The starting design is a 65-residue minibinder with three helices, two of which lie against a largely acidic patch of its target, a bacterial protein containing DUF503. All structures and binding effects described here are computed, and none has been measured.

Target sequence: MLFFQDTLKVNSFIKRGCFMFLGTLTFDLYMPESDSLKGKRFIVKSLKDRLRKRFNVSVAEDANDLWQRTTLWVVCVSNEGQHLDSTMQGVRGMIEKEPLIEVLNCTIDVS

Starting design: SRRFTLRKMRRILARLRAETDPGARQRLIGHYAFLLGRVQGRPDITEDPAGHAKSVAEVRALVAQ

Co-folded model of the target and the binder:
Amino acid sequence: MLFFQDTLKVNSFIKRGCFMFLGTLTFDLYMPESDSLKGKRFIVKSLKDRLRKRFNVSVAEDANDLWQRTTLWVVCVSNEGQHLDSTMQGVRGMIEKEPLIEVLNCTIDVS
Amino acid sequence: SRRFTLRKMRRILARLRAETDPGARQRLIGHYAFLLGRVQGRPDITEDPAGHAKSVAEVRALVAQ
Repeated sequence: MLFFQDTLKVNSFIKRGCFMFLGTLTFDLYMPESDSLKGKRFIVKSLKDRLRKRFNVSVAEDANDLWQRTTLWVVCVSNEGQHLDSTMQGVRGMIEKEPLIEVLNCTIDVS
Repeated sequence: SRRFTLRKMRRILARLRAETDPGARQRLIGHYAFLLGRVQGRPDITEDPAGHAKSVAEVRALVAQ
């Protein structure tokens, strides 16, 4: 019974002191030269694949039927705040450099 | 960044000079206009105002074709 009480306190302390950082990027993307749903999907799929290849991140799209707009989510977990920030800045930089994609809005959440 | 925006505009102009398809030309012009709106929101930080003005004038001339 006593070690069970101590275990619960240790678990609570471990959760506070685990130094887990979760970063979520939400991008509102615009593809001004896309003239079809298929064209947009090709551009976005190419971006998603390249992000996963270059960064240790999870990537998902809020897919829709719009020819020129989508929402992209990028999530990173790390035990180091500096690594998380570096990854998130790298992701933003890669997307900003895309010739066929414009970022209308980027929201960052770190918890 | 602003530097990437200006670079994209120069690349679009280069593509527009060679593009003959009316639909593709419209999309290139539209993309250029979008980026121009972003740059003109901060006109006091344009690094090459004369070059920028010249590019805008060339796009307007190509639109008239």

At the binder's N terminus, S1 makes a backbone hydrogen bond to target E96. In helix 1, F4 rests against E96 and K97 of a target helix. Binder K8 hydrogen-bonds to the backbone of target E96, E98 and I101 and forms a salt bridge with target E102, while binder R15 pairs with target E33.

In helix 2, binder R27 lies against target loop residues E33 and D35, forming a salt bridge with the latter. Binder H31 fits against target P32, E33 and E102 and hydrogen-bonds to both glutamates. Binder F34 covers target strand residues Y30, E102 and L104, and binder L35 also meets E102. Binder R38 adds a salt bridge to that glutamate and a hydrogen bond to the backbone of target V103. Each trial is compared with the working design, meaning the best variant so far.

Trial 1 makes the edit F4I in helix 1, where the phenylalanine touches target E96 and K97. With F4I, the binder is predicted to bind more tightly, and this variant becomes the working design. Isoleucine meets the same residues. A smaller, branched side chain may fit their aliphatic stems more comfortably than a ring does, although the contacts alone do not explain the gain.

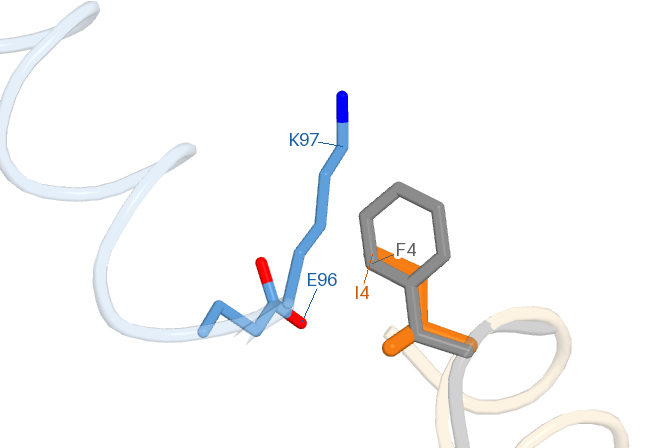
F4I beside target E96 and K97, with the old side chain in gray, the new one in orange and target residues in blue. Here and below, any dashes link polar atoms that lie close in one sampled model; the description keeps to bonds found in a majority of the models.

Trial 2, F34Y, adds a hydroxyl to the helix 2 ring that covers target Y30, E102 and L104. By prediction, this is probably a neutral change, and F34 stays. Tyrosine keeps the same partners, which suggests that the ring does the work and the hydroxyl adds little.

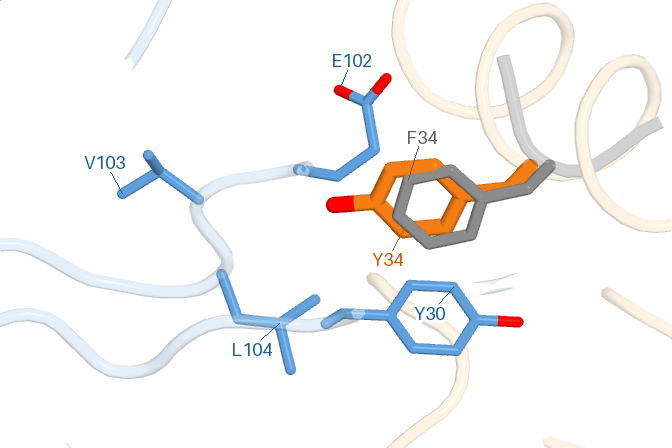
F34Y with target Y30, E102, V103 and L104.

Trial 3, I4T, puts a small polar residue in place of the isoleucine lying against target E96 and K97. The model expects binding to hold, and the working design keeps I4. Threonine touches both target residues too. Like isoleucine, it branches at the beta carbon, so a compact shape may matter more here than strong hydrophobicity.

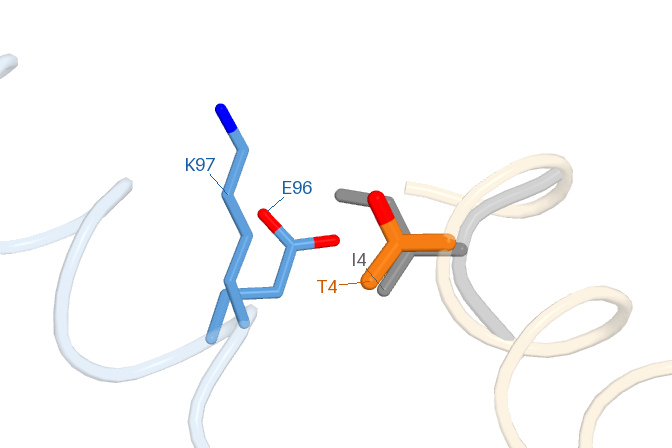
I4T with target E96 and K97.

Trial 4, F34W, enlarges the aromatic group over target Y30, E102 and L104. As far as predicted binding goes, the edit is neutral, and it is not kept. Tryptophan covers the same residues, but target E102 loses its contact with binder L35 and its salt bridge with binder R38. The larger ring may offset those losses, or they may simply cost little.

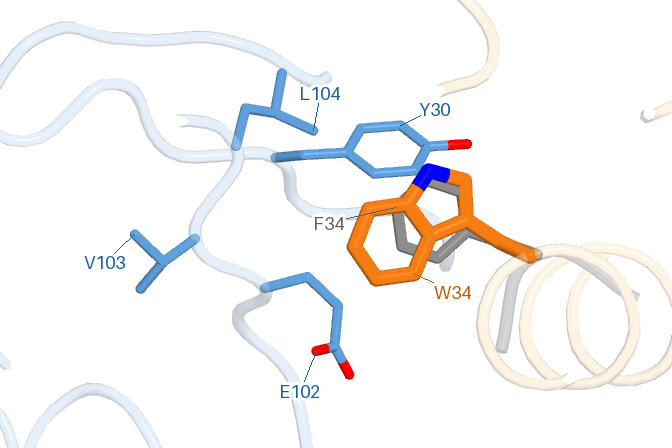
F34W with target Y30, E102, V103 and L104.

Trial 5, R38V, removes the helix 2 arginine that pairs with target E102 and hydrogen-bonds to the backbone of target V103. The edit moves computed binding in neither direction, so R38 remains. Valine makes no lasting contact with the target. The arginine's interactions thus seem dispensable, perhaps because binder K8 and H31 also engage E102.

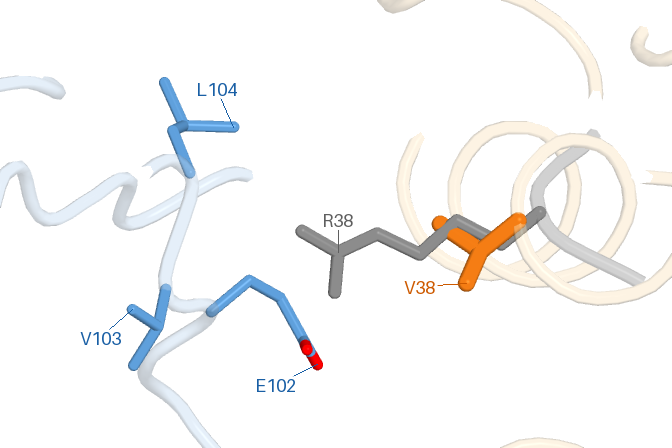
R38V with target E102, V103 and L104.

Trial 6, R15I, replaces the helix 1 arginine that forms a salt bridge with target E33. Predicted affinity stays where it was, and the working design is unchanged. Isoleucine does not engage the target, but binder R11 now pairs with target E33 and touches target P99, and binder L28 also reaches E33. Binder K8 and L35 lose their packing against target K97 and E102, respectively. The nearby arginine plausibly stands in for the missing one.

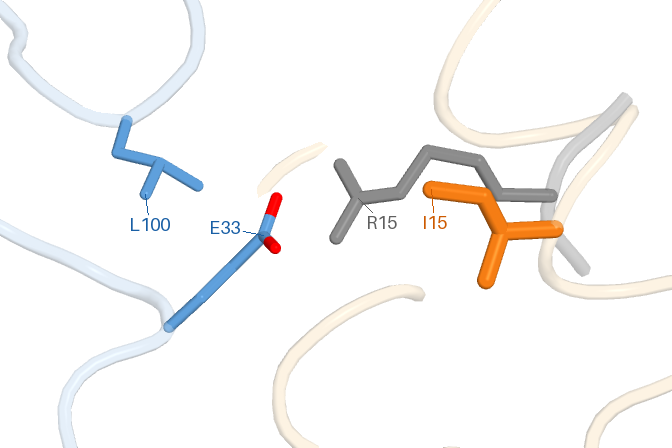
R15I with target E33 and L100.

Trial 7, A50E, places a negative charge in helix 3, at an alanine that lies away from the target. In the model, the binder appears to bind just as tightly, and the edit is set aside. The glutamate also finds no target partner, and is presumably too distant for the acidic patch to repel it.

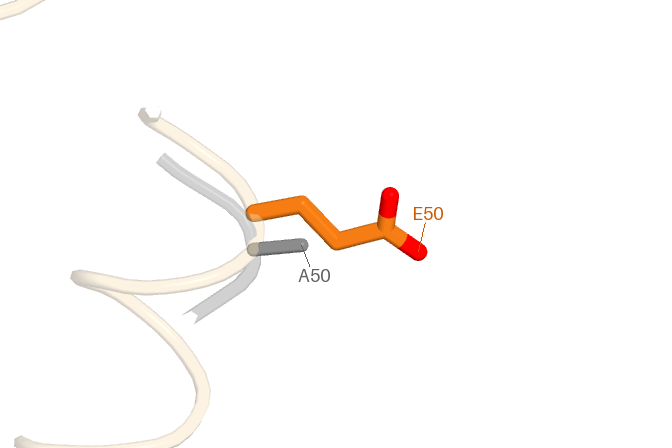
A50E, with no target residue near enough to be drawn.

Trial 8, A64S, alters another helix 3 alanine outside the interface, close to the C terminus. The prediction marks this as a probably neutral change, and A64 is retained. Serine likewise stays clear of the target, so its hydroxyl seems to have nothing to contribute.

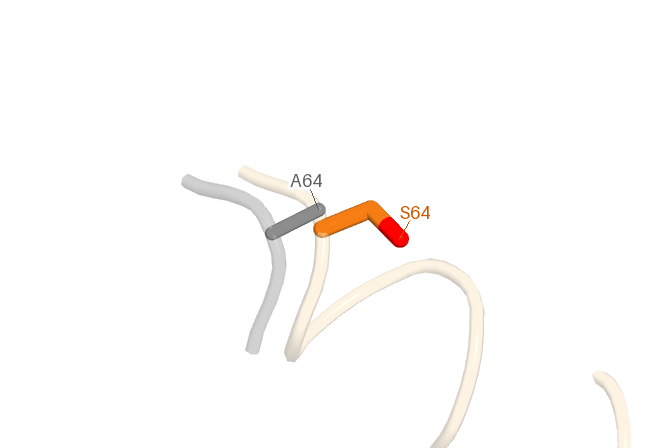
A64S, with no target residue near enough to be drawn.

Trial 9, F34S, exchanges the ring over target Y30, E102 and L104 for a short polar side chain. The model expects binding to fall, and the working design keeps F34. Serine only grazes Y30, although binder R11 gains contact with target P99 and binder R38 settles against target E102. Since phenylalanine, tyrosine and tryptophan all serve about equally, the likely cause is the loss of a broad surface covering the target's strands.

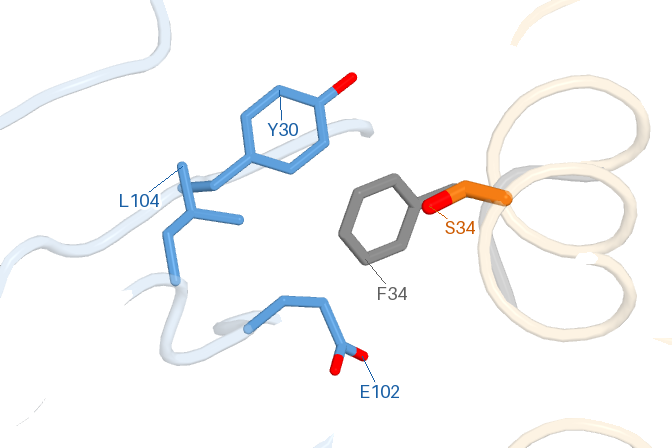
F34S with target Y30, E102 and L104.

Trial 10, D44N, lies in the loop after helix 2, where the aspartate has no stable contact with the target. For predicted binding, the edit is beneficial, and it joins F4I in the working design. Asparagine lies against target L104 and hydrogen-bonds to its backbone. An amide can donate a hydrogen bond where a carboxylate cannot, which may explain the gain. Removing a negative charge near an acidic surface may also help.

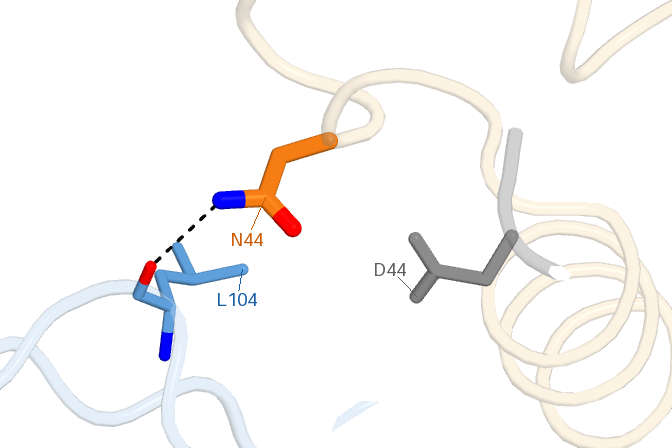
D44N with target L104, the old binder superposed on the new pose.

Trial 11, H31N, changes the helix 2 histidine that sits against target P32, E33 and E102 and hydrogen-bonds to both glutamates. The edit pushes predicted binding sharply downward and is discarded. The variant cannot be placed reliably on the target, so its contacts are unknown. Asparagine is shorter and lacks the ring, and it may be unable to link the target's loop and strand as histidine does.

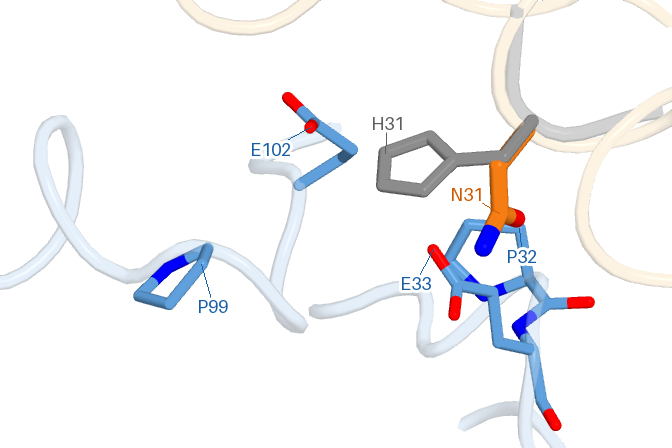
H31N with target P32, E33, P99 and E102, the variant superposed on the earlier design's pose.

Trial 12, I12N, introduces an amide at a helix 1 position that only brushes target E33. Computed affinity is essentially unchanged, and I12 stays. Asparagine makes similarly faint contact with E33, while binder R11 gains contact with target P99 and binder L35 loses it with target E102. Polarity seems to matter little here when the side chain stays about the same size.

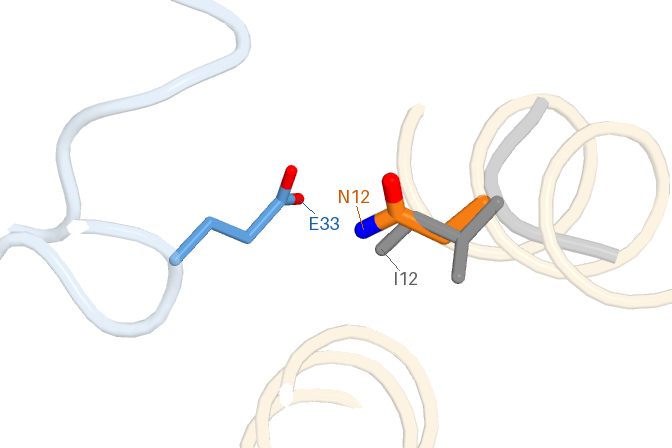
I12N with target E33.

Trial 13, T46L, edits a binder loop residue that just reaches target R69 and L104. With T46L, the binder is predicted to bind about as tightly, and the working design keeps T46. Leucine makes fuller contact with both residues, but the added packing is apparently too modest to affect the outcome.

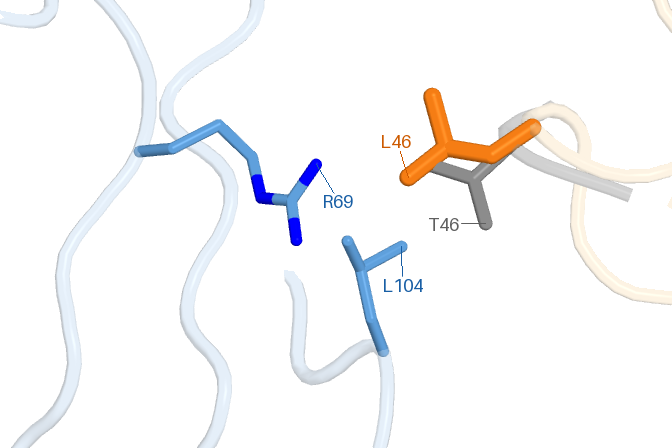
T46L with target R69 and L104.

Trial 14 repeats A50E, now on a working design that carries N44, with the helix 3 alanine still outside the interface. The computed result is again probably neutral, and the edit is not adopted. The glutamate remains out of contact, consistent with this position having little bearing on binding.

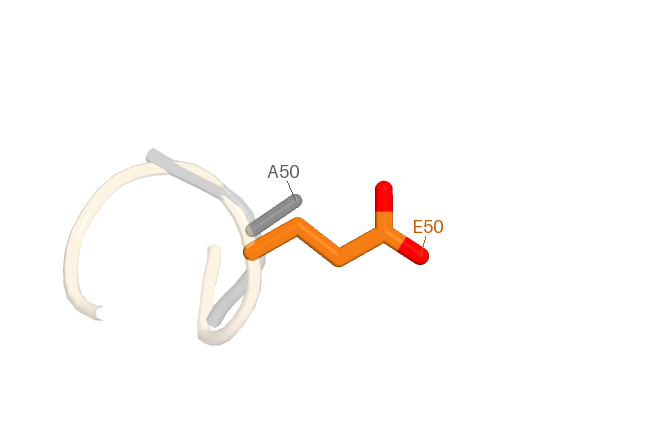
A50E, with no target residue close enough to appear.

Trial 15, I12Y, puts an aromatic ring where the helix 1 isoleucine skims target E33. The model expects binding to fall steeply, so I12 is retained. Tyrosine lies against target P99 and hydrogen-bonds to its backbone, while binder L35 loses contact with target E102. These contacts do not explain the drop, since I12N loses the same L35 contact without penalty. The bulky ring may instead disturb how the two helices sit together on the target.

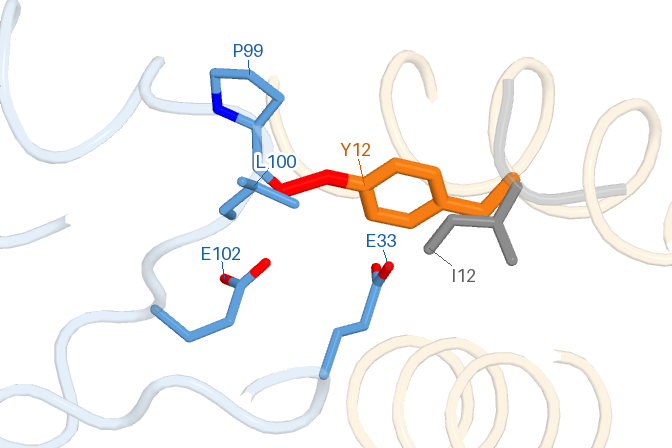
I12Y with target E33, P99, L100 and E102.

Trial 16, T46F, returns to the loop threonine in marginal contact with target R69 and L104. As far as modelled binding goes, the edit is beneficial, and it is carried forward with F4I and D44N. Phenylalanine presses against target Y30 as well as R69 and L104, although binder N44 gives up its packing against L104. Leucine at this position does not reach Y30 and brings no gain, so the advantage probably comes from a flat ring broad enough to span the whole patch.

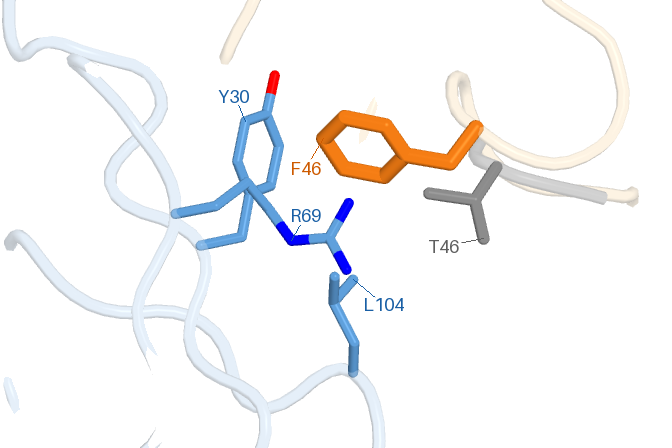
T46F with target Y30, R69 and L104.

Trial 17, F46P, substitutes proline for the loop phenylalanine that contacts target Y30, R69 and L104. This drives predicted binding far downward, and F46 stays. Proline still meets Y30 and L104 but no longer R69, which forms a salt bridge with binder E47 instead. Binder I45 also loses its contact with target Y30. Proline offers less surface and restricts the backbone, so it may reshape the loop at a cost that the new salt bridge cannot repay.

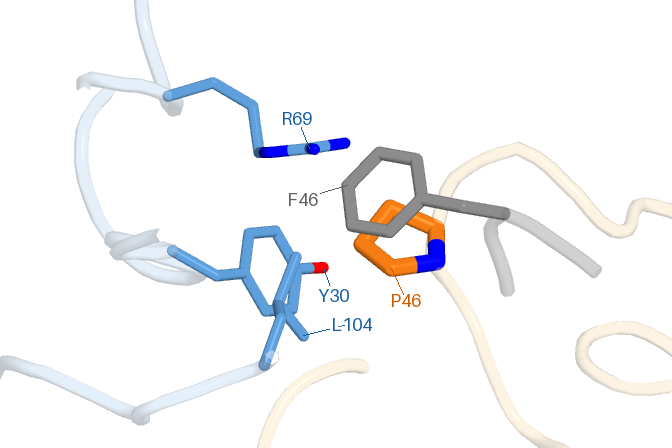
F46P with target Y30, R69 and L104.

Trial 18, I4V, trims one carbon from the helix 1 side chain that rests against target E96 and K97. Predicted affinity stays level, and the working design keeps I4. Valine preserves both contacts. The similar results for isoleucine, threonine and valine support the idea that this site suits a compact, beta-branched residue.

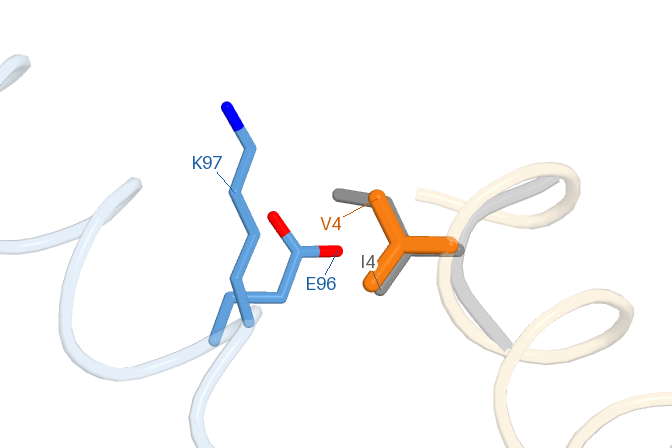
I4V with target E96 and K97.

Trial 19, L35Y, replaces the helix 2 leucine that touches target E102. With L35Y, the binder is predicted to bind much less tightly, and the edit is dropped. Tyrosine keeps the contact and adds a hydrogen bond to E102, but binder R38 loses its salt bridge there. Binder K8 shifts its packing from target K97 to P99, and binder N44 regains its packing against target L104. Losing the R38 salt bridge is tolerated in trials 4 and 5, so a likelier cause is that the larger ring crowds the center of the interface.

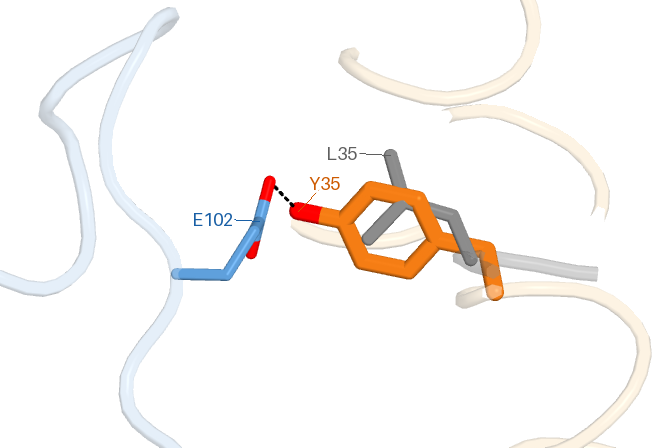
L35Y with target E102.

The best design overall is F4I/D44N/T46F. It is predicted to bind far better than the starting design, and its interface is modelled with confidence.

Final design: SRRITLRKMRRILARLRAETDPGARQRLIGHYAFLLGRVQGRPNIFEDPAGHAKSVAEVRALVAQ

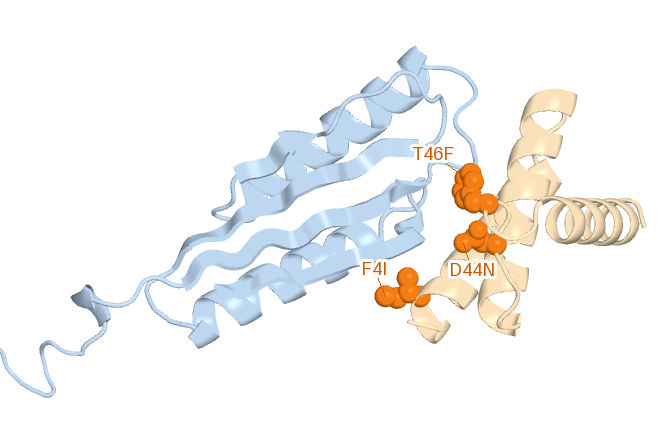
The final complex, with the target in pale blue, the binder in pale orange and the side chains that differ from the start as orange spheres.

The predictions favor a binder that meets this target's acidic center with hydrogen-bond donors and positive charge, and covers the neighboring strand surface with aromatic rings. Binder H31, linking target E33 and E102, appears central. Binder K8 engages target E102 and the nearby backbone, and binder R27 pairs with target D35, although neither is tested by an edit. Binder R15 and R38 can each be replaced singly at no evident cost.

Over target Y30 and L104, binder position 34 needs a broad side chain, with phenylalanine, tyrosine and tryptophan about equal. Position 46 does best with phenylalanine among the residues tried, and position 4 favors a compact, beta-branched residue. Position 44 favors asparagine over aspartate, though N44 is not among the final design's persistent contacts. The edits at positions 50 and 64 in helix 3 make no predicted difference.

The predictions argue against shortening binder H31 to asparagine, reducing F34 to serine or placing proline at position 46. They also argue against tyrosine at positions 12 and 35, where a moderately sized side chain fares far better even though the larger one adds a hydrogen bond to the target.